Interviewer: A tyrosine sits on a loop of our target, a CRISPR-associated protein of the Csx3 family, with an antibody Fv modelled against it.

The target sequence is: MKEDVLFELEEKEKYTILSFRMEKNLVPSALYNLSPPNVNTRKGLILNGRGPIWLYAFLVHFYHPTPFLAVYDPRVGAVVIASHVPEFRPGDVLDIYLGEG

The starting Fv is: VH: QITLKESGPTLVKPTQTLTLTCTVSGFSLTKHKVNWIRQPPGKALEWLGVIFINDVTNYNAAFMSRLTITKDNSKNQVVLTMNNMDPVDTATYYCARLPTRRGGKISFYWGQGTLVTVSS VL: DIQMTQSPSSLSASVGDRVTITCKASQDILGFLAWYQQKPGKAPKLLIYDATNLETGVPDRFSGSGYGTDFTFTISSLQPEDIATYFCQQYGLSKLTFGQGTKLEIK

Designer: That is Tyr97, which meets heavy CDR2 along with Asp95 and Ile96. Numbering is sequential along each chain; antibody residues are marked heavy or light, and the rest are the target's. All structures and binding effects here are computed estimates that await experimental confirmation.

Interviewer: Is heavy Asn58 to Arg with light Leu93 to Gly worth synthesizing for tighter binding?

Designer: Likely yes; predicted binding improves, so this becomes the parent sequence. Heavy Asn58 only grazes Tyr97 and Glu100, whereas the longer, positive arginine lies against Tyr97, hydrogen-bonds to it and forms a salt bridge with Glu100. Light Gly93 gives up a faint contact with Arg75.

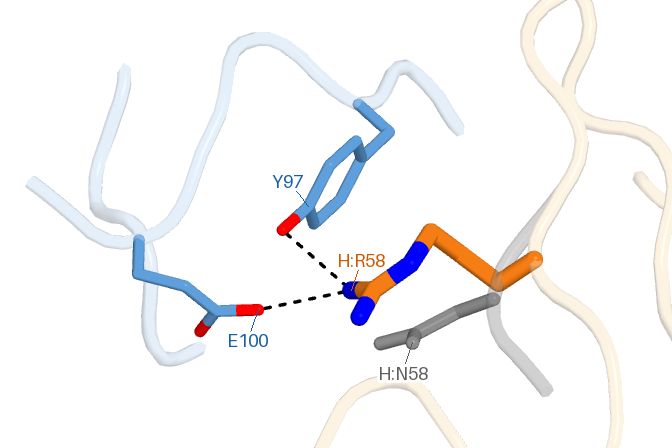
Heavy Asn58 to Arg beside Tyr97 and Glu100, with the old side chain gray, the new orange and the target blue. Only one of the repeated predictions is pictured each time, with dashes for its possible hydrogen bonds; the text counts only contacts that most of the models share.

Interviewer: Does heavy His32 to Ala with heavy Asn54 to Ile impair binding?

Designer: Yes, severely, by prediction. In the parent sequence, heavy His32 brushes Asp95, while heavy Asn54 rests on Ile96 and hydrogen-bonds to the Tyr97 backbone. The variant has no reliable pose, so its contacts are unknown.

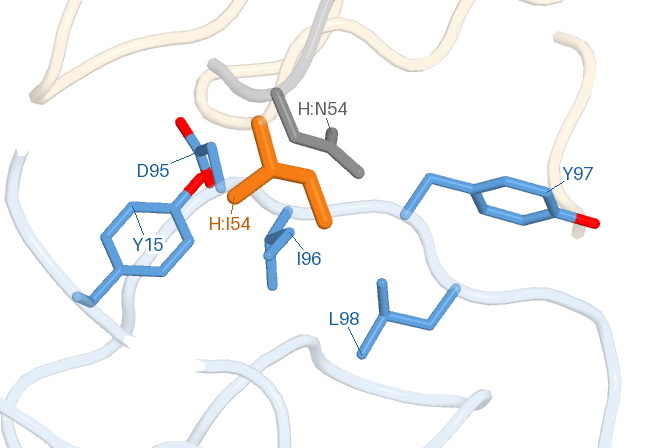
Heavy Asn54 to Ile, overlaid on the parent pose near Ile96 and Tyr97.

Interviewer: Say we engineer heavy Asn54 to Met, heavy Val56 to Met and heavy Arg102 to Ile. Gain or loss?

Designer: A large predicted loss, with no dependable pose. Heavy Val56 normally touches Tyr97, and heavy Arg102, in CDR3, meets Val93 and pairs with Asp95. Isoleucine cannot supply that charge, though any of the mutations could be responsible.

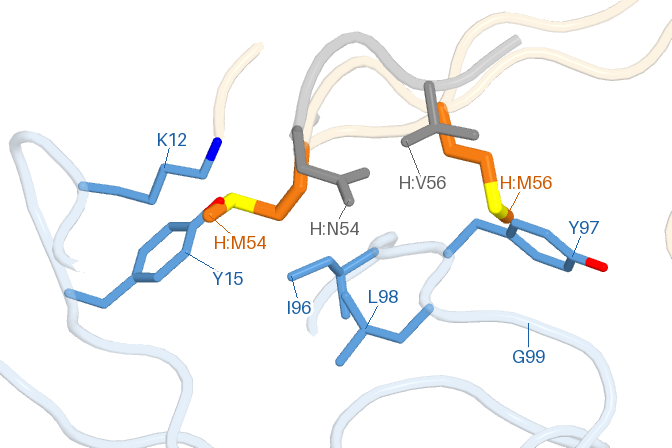
Heavy Asn54 to Met and heavy Val56 to Met, overlaid on the parent pose near Ile96 and Tyr97.

Interviewer: Should I order heavy Phe52 to Ile, heavy Arg58 to Trp and heavy Arg101 to His together?

Designer: No, computed binding is far worse and the placement uncertain. This removes the ring covering Asp95, Ile96 and Tyr97, the charge facing Glu100, and an arginine that hydrogen-bonds to the Arg75 backbone.

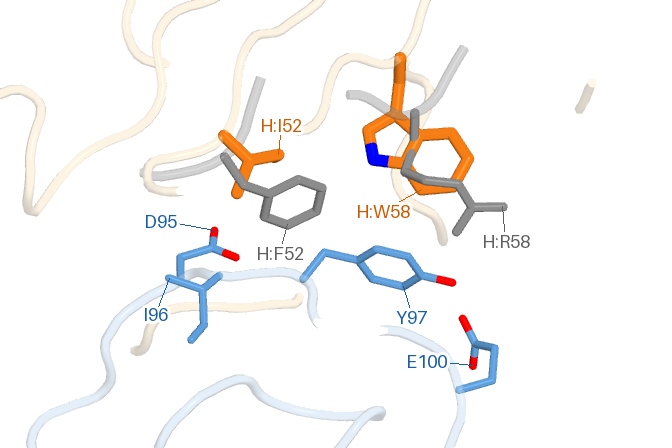
Heavy Phe52 to Ile and heavy Arg58 to Trp beside Asp95, Ile96, Tyr97 and Glu100.

Interviewer: Does heavy Arg58 to Leu with heavy Arg101 to Glu improve complementarity?

Designer: No, modelled binding worsens. Leucine still touches Tyr97 but loses the hydrogen bond and salt bridge. Glutamate leaves Arg75 for Val93, close to the similarly charged Asp95. Heavy Arg102 also loses Val93 and Asp95, and new contacts from heavy Lys31 apparently cannot compensate.

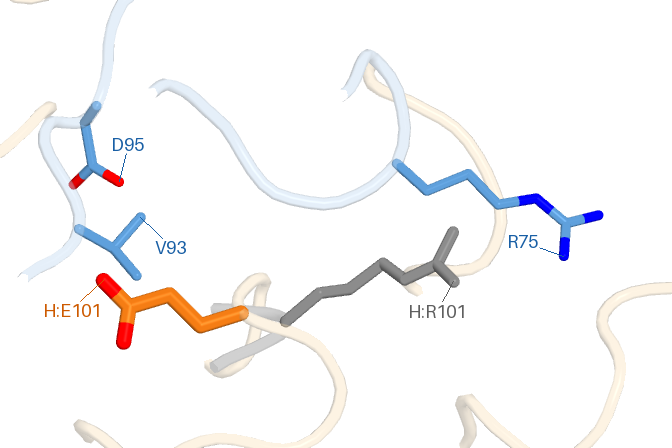
Heavy Arg101 to Glu among Arg75, Val93 and Asp95.

Interviewer: Does heavy Asn54 to Tyr with light Ser94 to Trp enhance binding?

Designer: No, predicted binding falls sharply. Light Ser94, in CDR3, ordinarily touches Tyr97 and hydrogen-bonds to Glu100. The large rings may crowd this loop, but there is no trustworthy pose to confirm it.

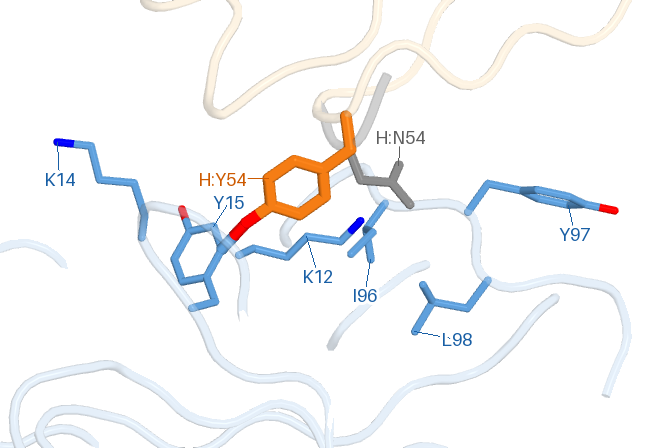
Heavy Asn54 to Tyr near Tyr15, Ile96 and Tyr97.

Interviewer: Is light Leu30 to Asp worth making?

Designer: Likely yes; computed binding improves, and the mutation joins the parent sequence. Neither residue at this CDR1 position holds a steady target contact in this trial, so the contacts leave the gain unexplained.

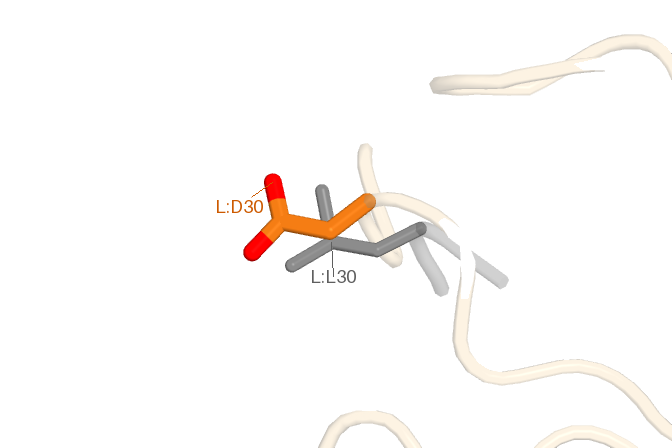
Light Leu30 to Asp, with no target residue near enough to draw.

Interviewer: Do heavy Lys31 to Gln, heavy Val56 to Trp and heavy Arg102 to His impair binding?

Designer: Yes, it is predicted to weaken. Glutamine, like lysine, only skims the target, and tryptophan keeps the Tyr97 contact. Histidine retains Val93 but reduces the Asp95 salt bridge to a hydrogen bond, a plausible cost even though heavy Arg101 gains Val76.

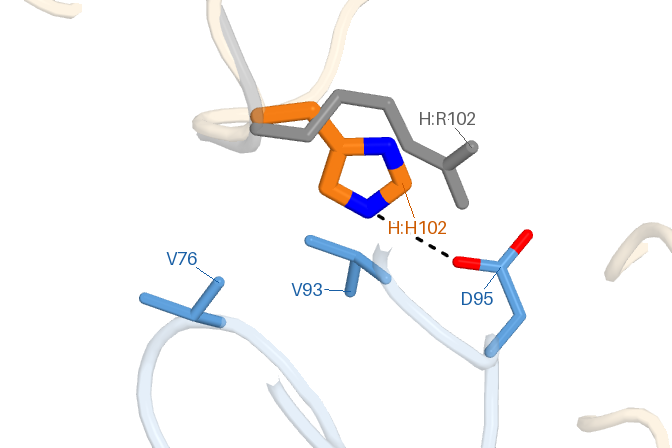
Heavy Arg102 to His beside Val76, Val93 and Asp95.

Interviewer: Suppose we introduce heavy Lys33 to Arg and heavy Asn54 to Lys. Gain or loss?

Designer: A large computed loss, with the pose unresolved. Heavy Lys33 lies against Asp95 with a backbone hydrogen bond, which needs no arginine. Lysine may be too long or too positive for heavy position 54, though neither mutation is isolated.

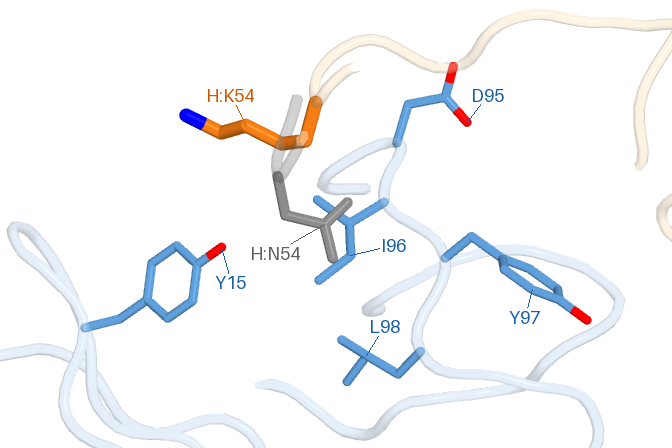
Heavy Asn54 to Lys near Tyr15, Ile96 and Tyr97.

Interviewer: If I order heavy His32 to Tyr, heavy Asn54 to Ile and heavy Arg58 to Pro, is binding better or worse?

Designer: Far worse, by prediction, and no credible pose emerges. Isoleucine again replaces the small polar group beside Ile96. Proline cannot reproduce arginine's bonds to Tyr97 and Glu100, and may distort the backbone.

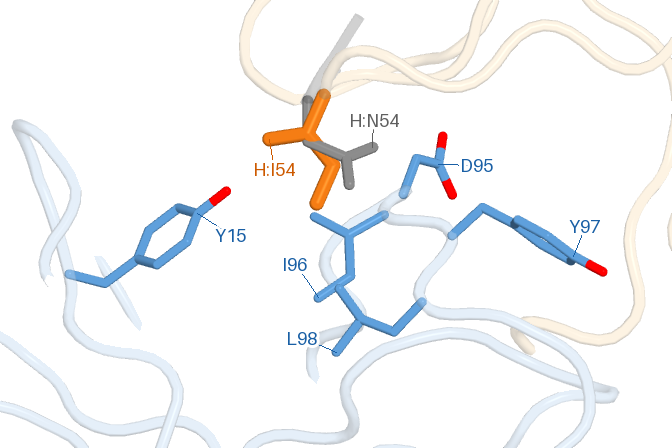
Heavy Asn54 to Ile, laid onto the parent pose beside Asp95, Ile96 and Tyr97.

Interviewer: Does heavy Val56 to Ile with heavy Arg58 to Asn improve the fit?

Designer: No, modelled binding is much worse. Isoleucine preserves the Tyr97 contact, but asparagine scarcely reaches that ring and loses Glu100. Light Ser94 also slips off Tyr97. Losing arginine looks the likelier cause.

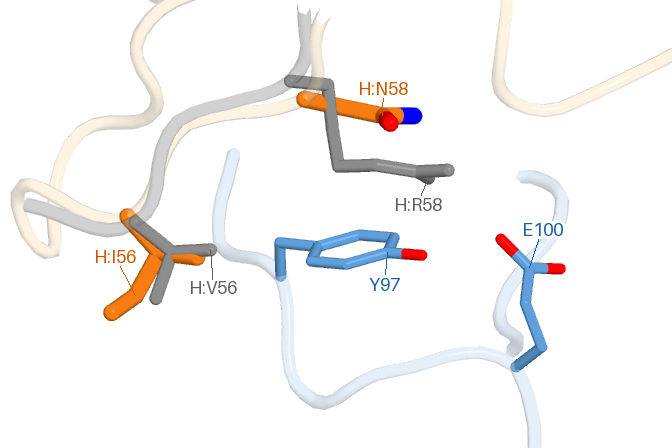
Heavy Arg58 to Asn and heavy Val56 to Ile beside Tyr97 and Glu100.

Interviewer: Do heavy His32 to Asn, heavy Phe52 to Trp and heavy Ile53 to Val enhance binding?

Designer: No, they reduce predicted binding. Each keeps its contacts along Asp95 to Tyr97, including the backbone bond from heavy position 53 to Asp95. Light Ser94 loses Tyr97 while heavy Lys31 gains Glu87, Phe88 and Leu94, so the contacts offer no clear explanation.

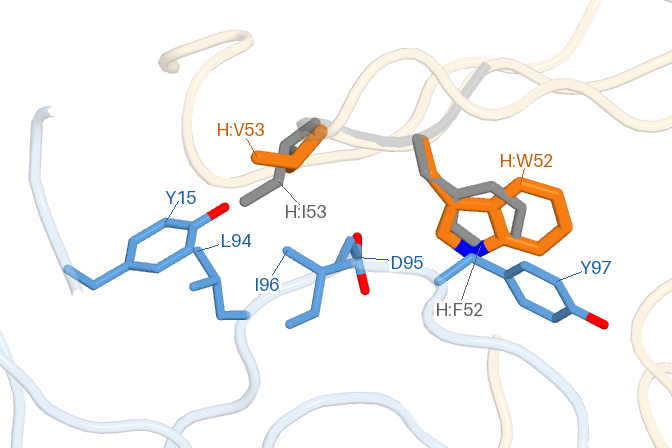
Heavy Phe52 to Trp and heavy Ile53 to Val against Asp95, Ile96 and Tyr97.

Interviewer: Is heavy Phe52 to Ser with heavy Asn54 to Ser worth synthesizing?

Designer: No, it is expected to bind far worse, and its pose is uncertain. Serines are probably too small to cover the surface around Ile96 that phenylalanine and asparagine occupy.

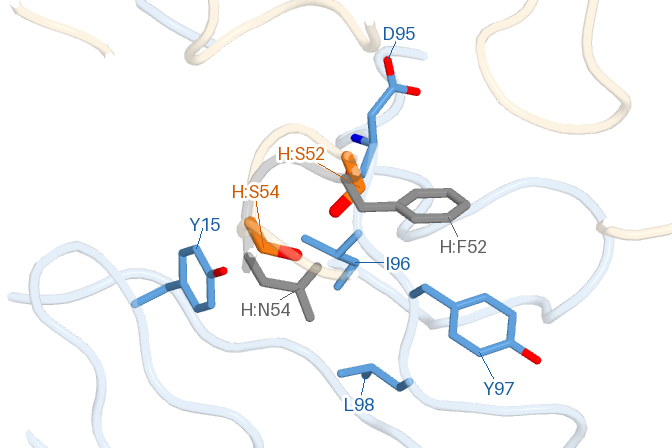
Heavy Phe52 to Ser and heavy Asn54 to Ser, overlaid on the parent pose near Ile96 and Tyr97.

Interviewer: Does heavy Arg101 to Glu alone impair binding?

Designer: Yes, the computed drop is large. Arginine lies against Arg75 despite their shared charge. Glutamate gives that up and sits near Asp95, suggesting repulsion that outweighs heavy Lys31's added contacts with Glu87, Phe88 and Asp95.

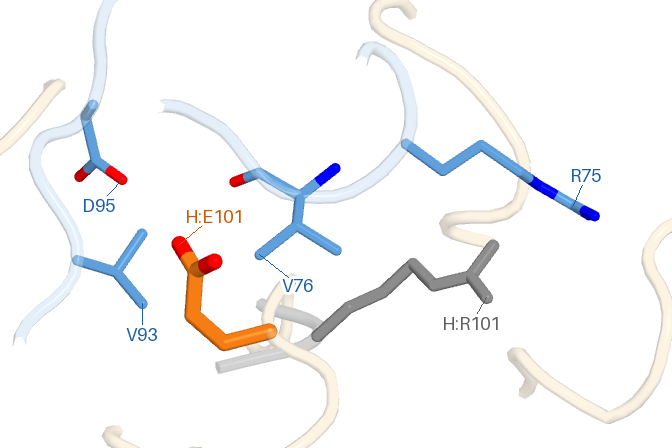
Heavy Arg101 to Glu among Arg75, Val76, Val93 and Asp95.

Interviewer: Say we combine heavy Lys31 to Asp, heavy Asn54 to Asp and light Gly92 to Val. Gain or loss?

Designer: A predicted gain, and all three enter the parent sequence. The pose shifts. Heavy Asp54, shaped like asparagine but negative, trades Ile96 and Tyr97 for a salt bridge with Lys12 and a hydrogen bond to Tyr15. Light Val92 rests on Arg75, which glycine only brushes, while heavy Asp31 stays peripheral.

Elsewhere, heavy Thr30 bonds to Lys14, heavy Phe52 releases Asp95, and heavy Arg101 leaves the positive Arg75 to pair backbones with Val93. No single mutation can take the credit.

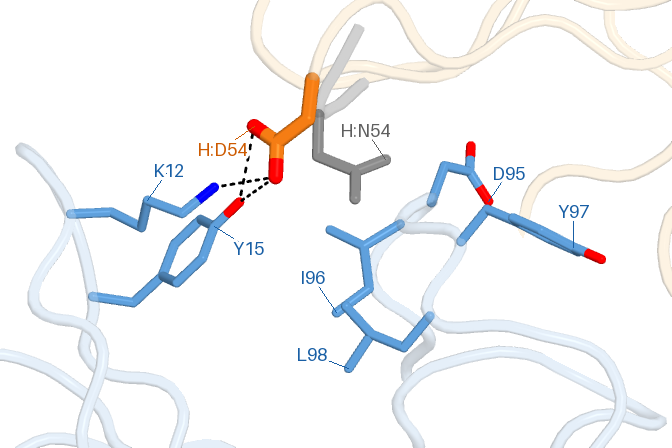
Heavy Asn54 to Asp near Lys12, Tyr15, Ile96 and Tyr97.

Interviewer: I'm considering heavy Arg102 to Val with light Ser94 to Met. Better or worse than the parent sequence?

Designer: Worse, as modelled. Heavy Arg102 now lies along Phe88 and Asp92 and bonds to the Val93 backbone, whereas the short valine hardly reaches Asp92. Methionine keeps Tyr97 but drops serine's bond to Glu100, and heavy Arg58 loses its polar links to both.

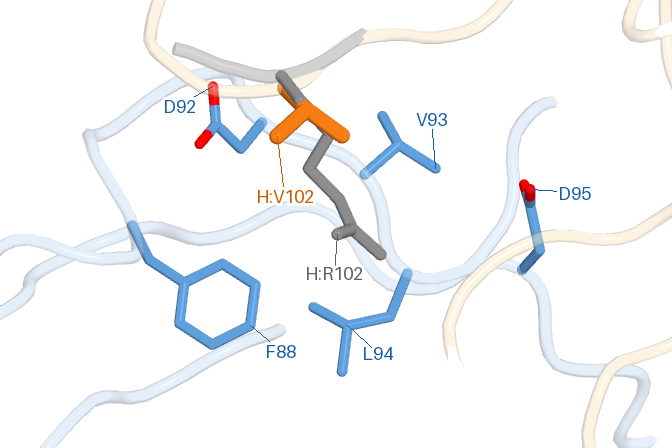
Heavy Arg102 to Val beside Phe88, Asp92 and Val93.

Interviewer: Do heavy Phe52 to Trp, heavy Arg58 to Met and heavy Arg102 to Ile improve complementarity?

Designer: No, predicted binding declines. Tryptophan adds Asp95, methionine retains Tyr97, and isoleucine retains Phe88 and Asp92. However, the arginines' bonds to Tyr97, Glu100 and Val93 disappear, and light Ser94 leaves Tyr97. Packing alone seems a poor substitute.

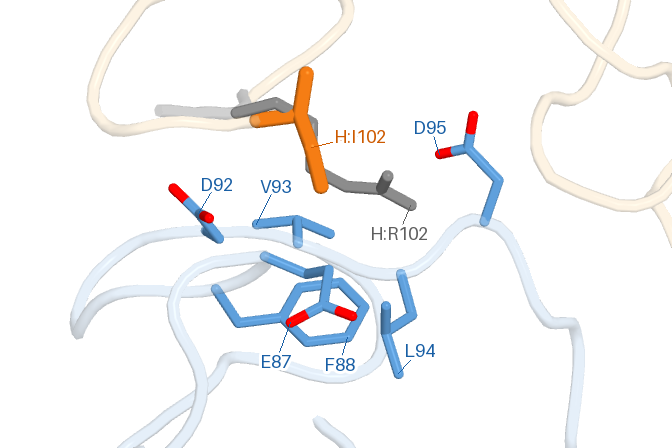
Heavy Arg102 to Ile beside Phe88, Asp92 and Val93.

Interviewer: Which design comes out best?

Designer: The one with heavy Asp31, Asp54 and Arg58, plus light Asp30, Val92 and Gly93. It is predicted to bind far better than the start, with a confidently modelled interface.

Its sequence is: VH: QITLKESGPTLVKPTQTLTLTCTVSGFSLTDHKVNWIRQPPGKALEWLGVIFIDDVTRYNAAFMSRLTITKDNSKNQVVLTMNNMDPVDTATYYCARLPTRRGGKISFYWGQGTLVTVSS VL: DIQMTQSPSSLSASVGDRVTITCKASQDIDGFLAWYQQKPGKAPKLLIYDATNLETGVPDRFSGSGYGTDFTFTISSLQPEDIATYFCQQYVGSKLTFGQGTKLEIK

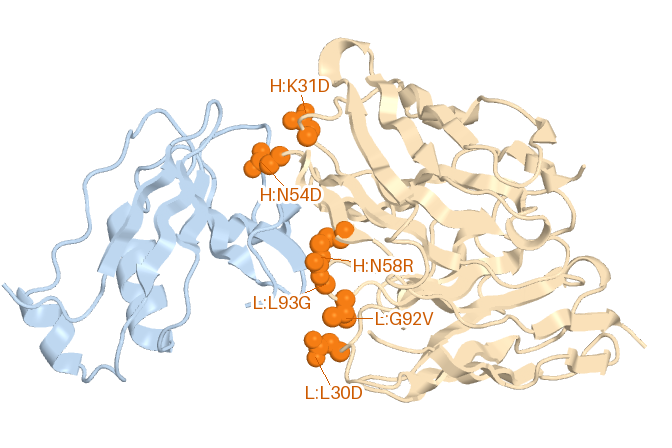
The whole complex, with the target pale blue, the antibody pale orange and side chains that differ from the start as orange spheres.

Interviewer: What does this target want from a binder?

Designer: The predictions favor surrounding Tyr97 with an aromatic heavy Phe52, a compact heavy Val56, a long, positive heavy Arg58 and a small, polar light Ser94, the last two also bonding to Glu100. Heavy Lys33 and heavy Ile53 hold Asp95 through backbone hydrogen bonds. Heavy position 54 suits aspartate, facing Lys12, or asparagine; every alternative tried there fares far worse, though always alongside other mutations.

They also favor arginines at heavy 101 and 102 along the Val93 strand, leaving Arg75 to the light chain. In the final pose, light Asp30 forms a salt bridge with it, light Val92 rests against it and light Gly93 pairs with its backbone. They argue against glutamate at heavy 101, and against exchanging the polar bonds of heavy Arg58 and heavy Arg102 for hydrophobic contact alone.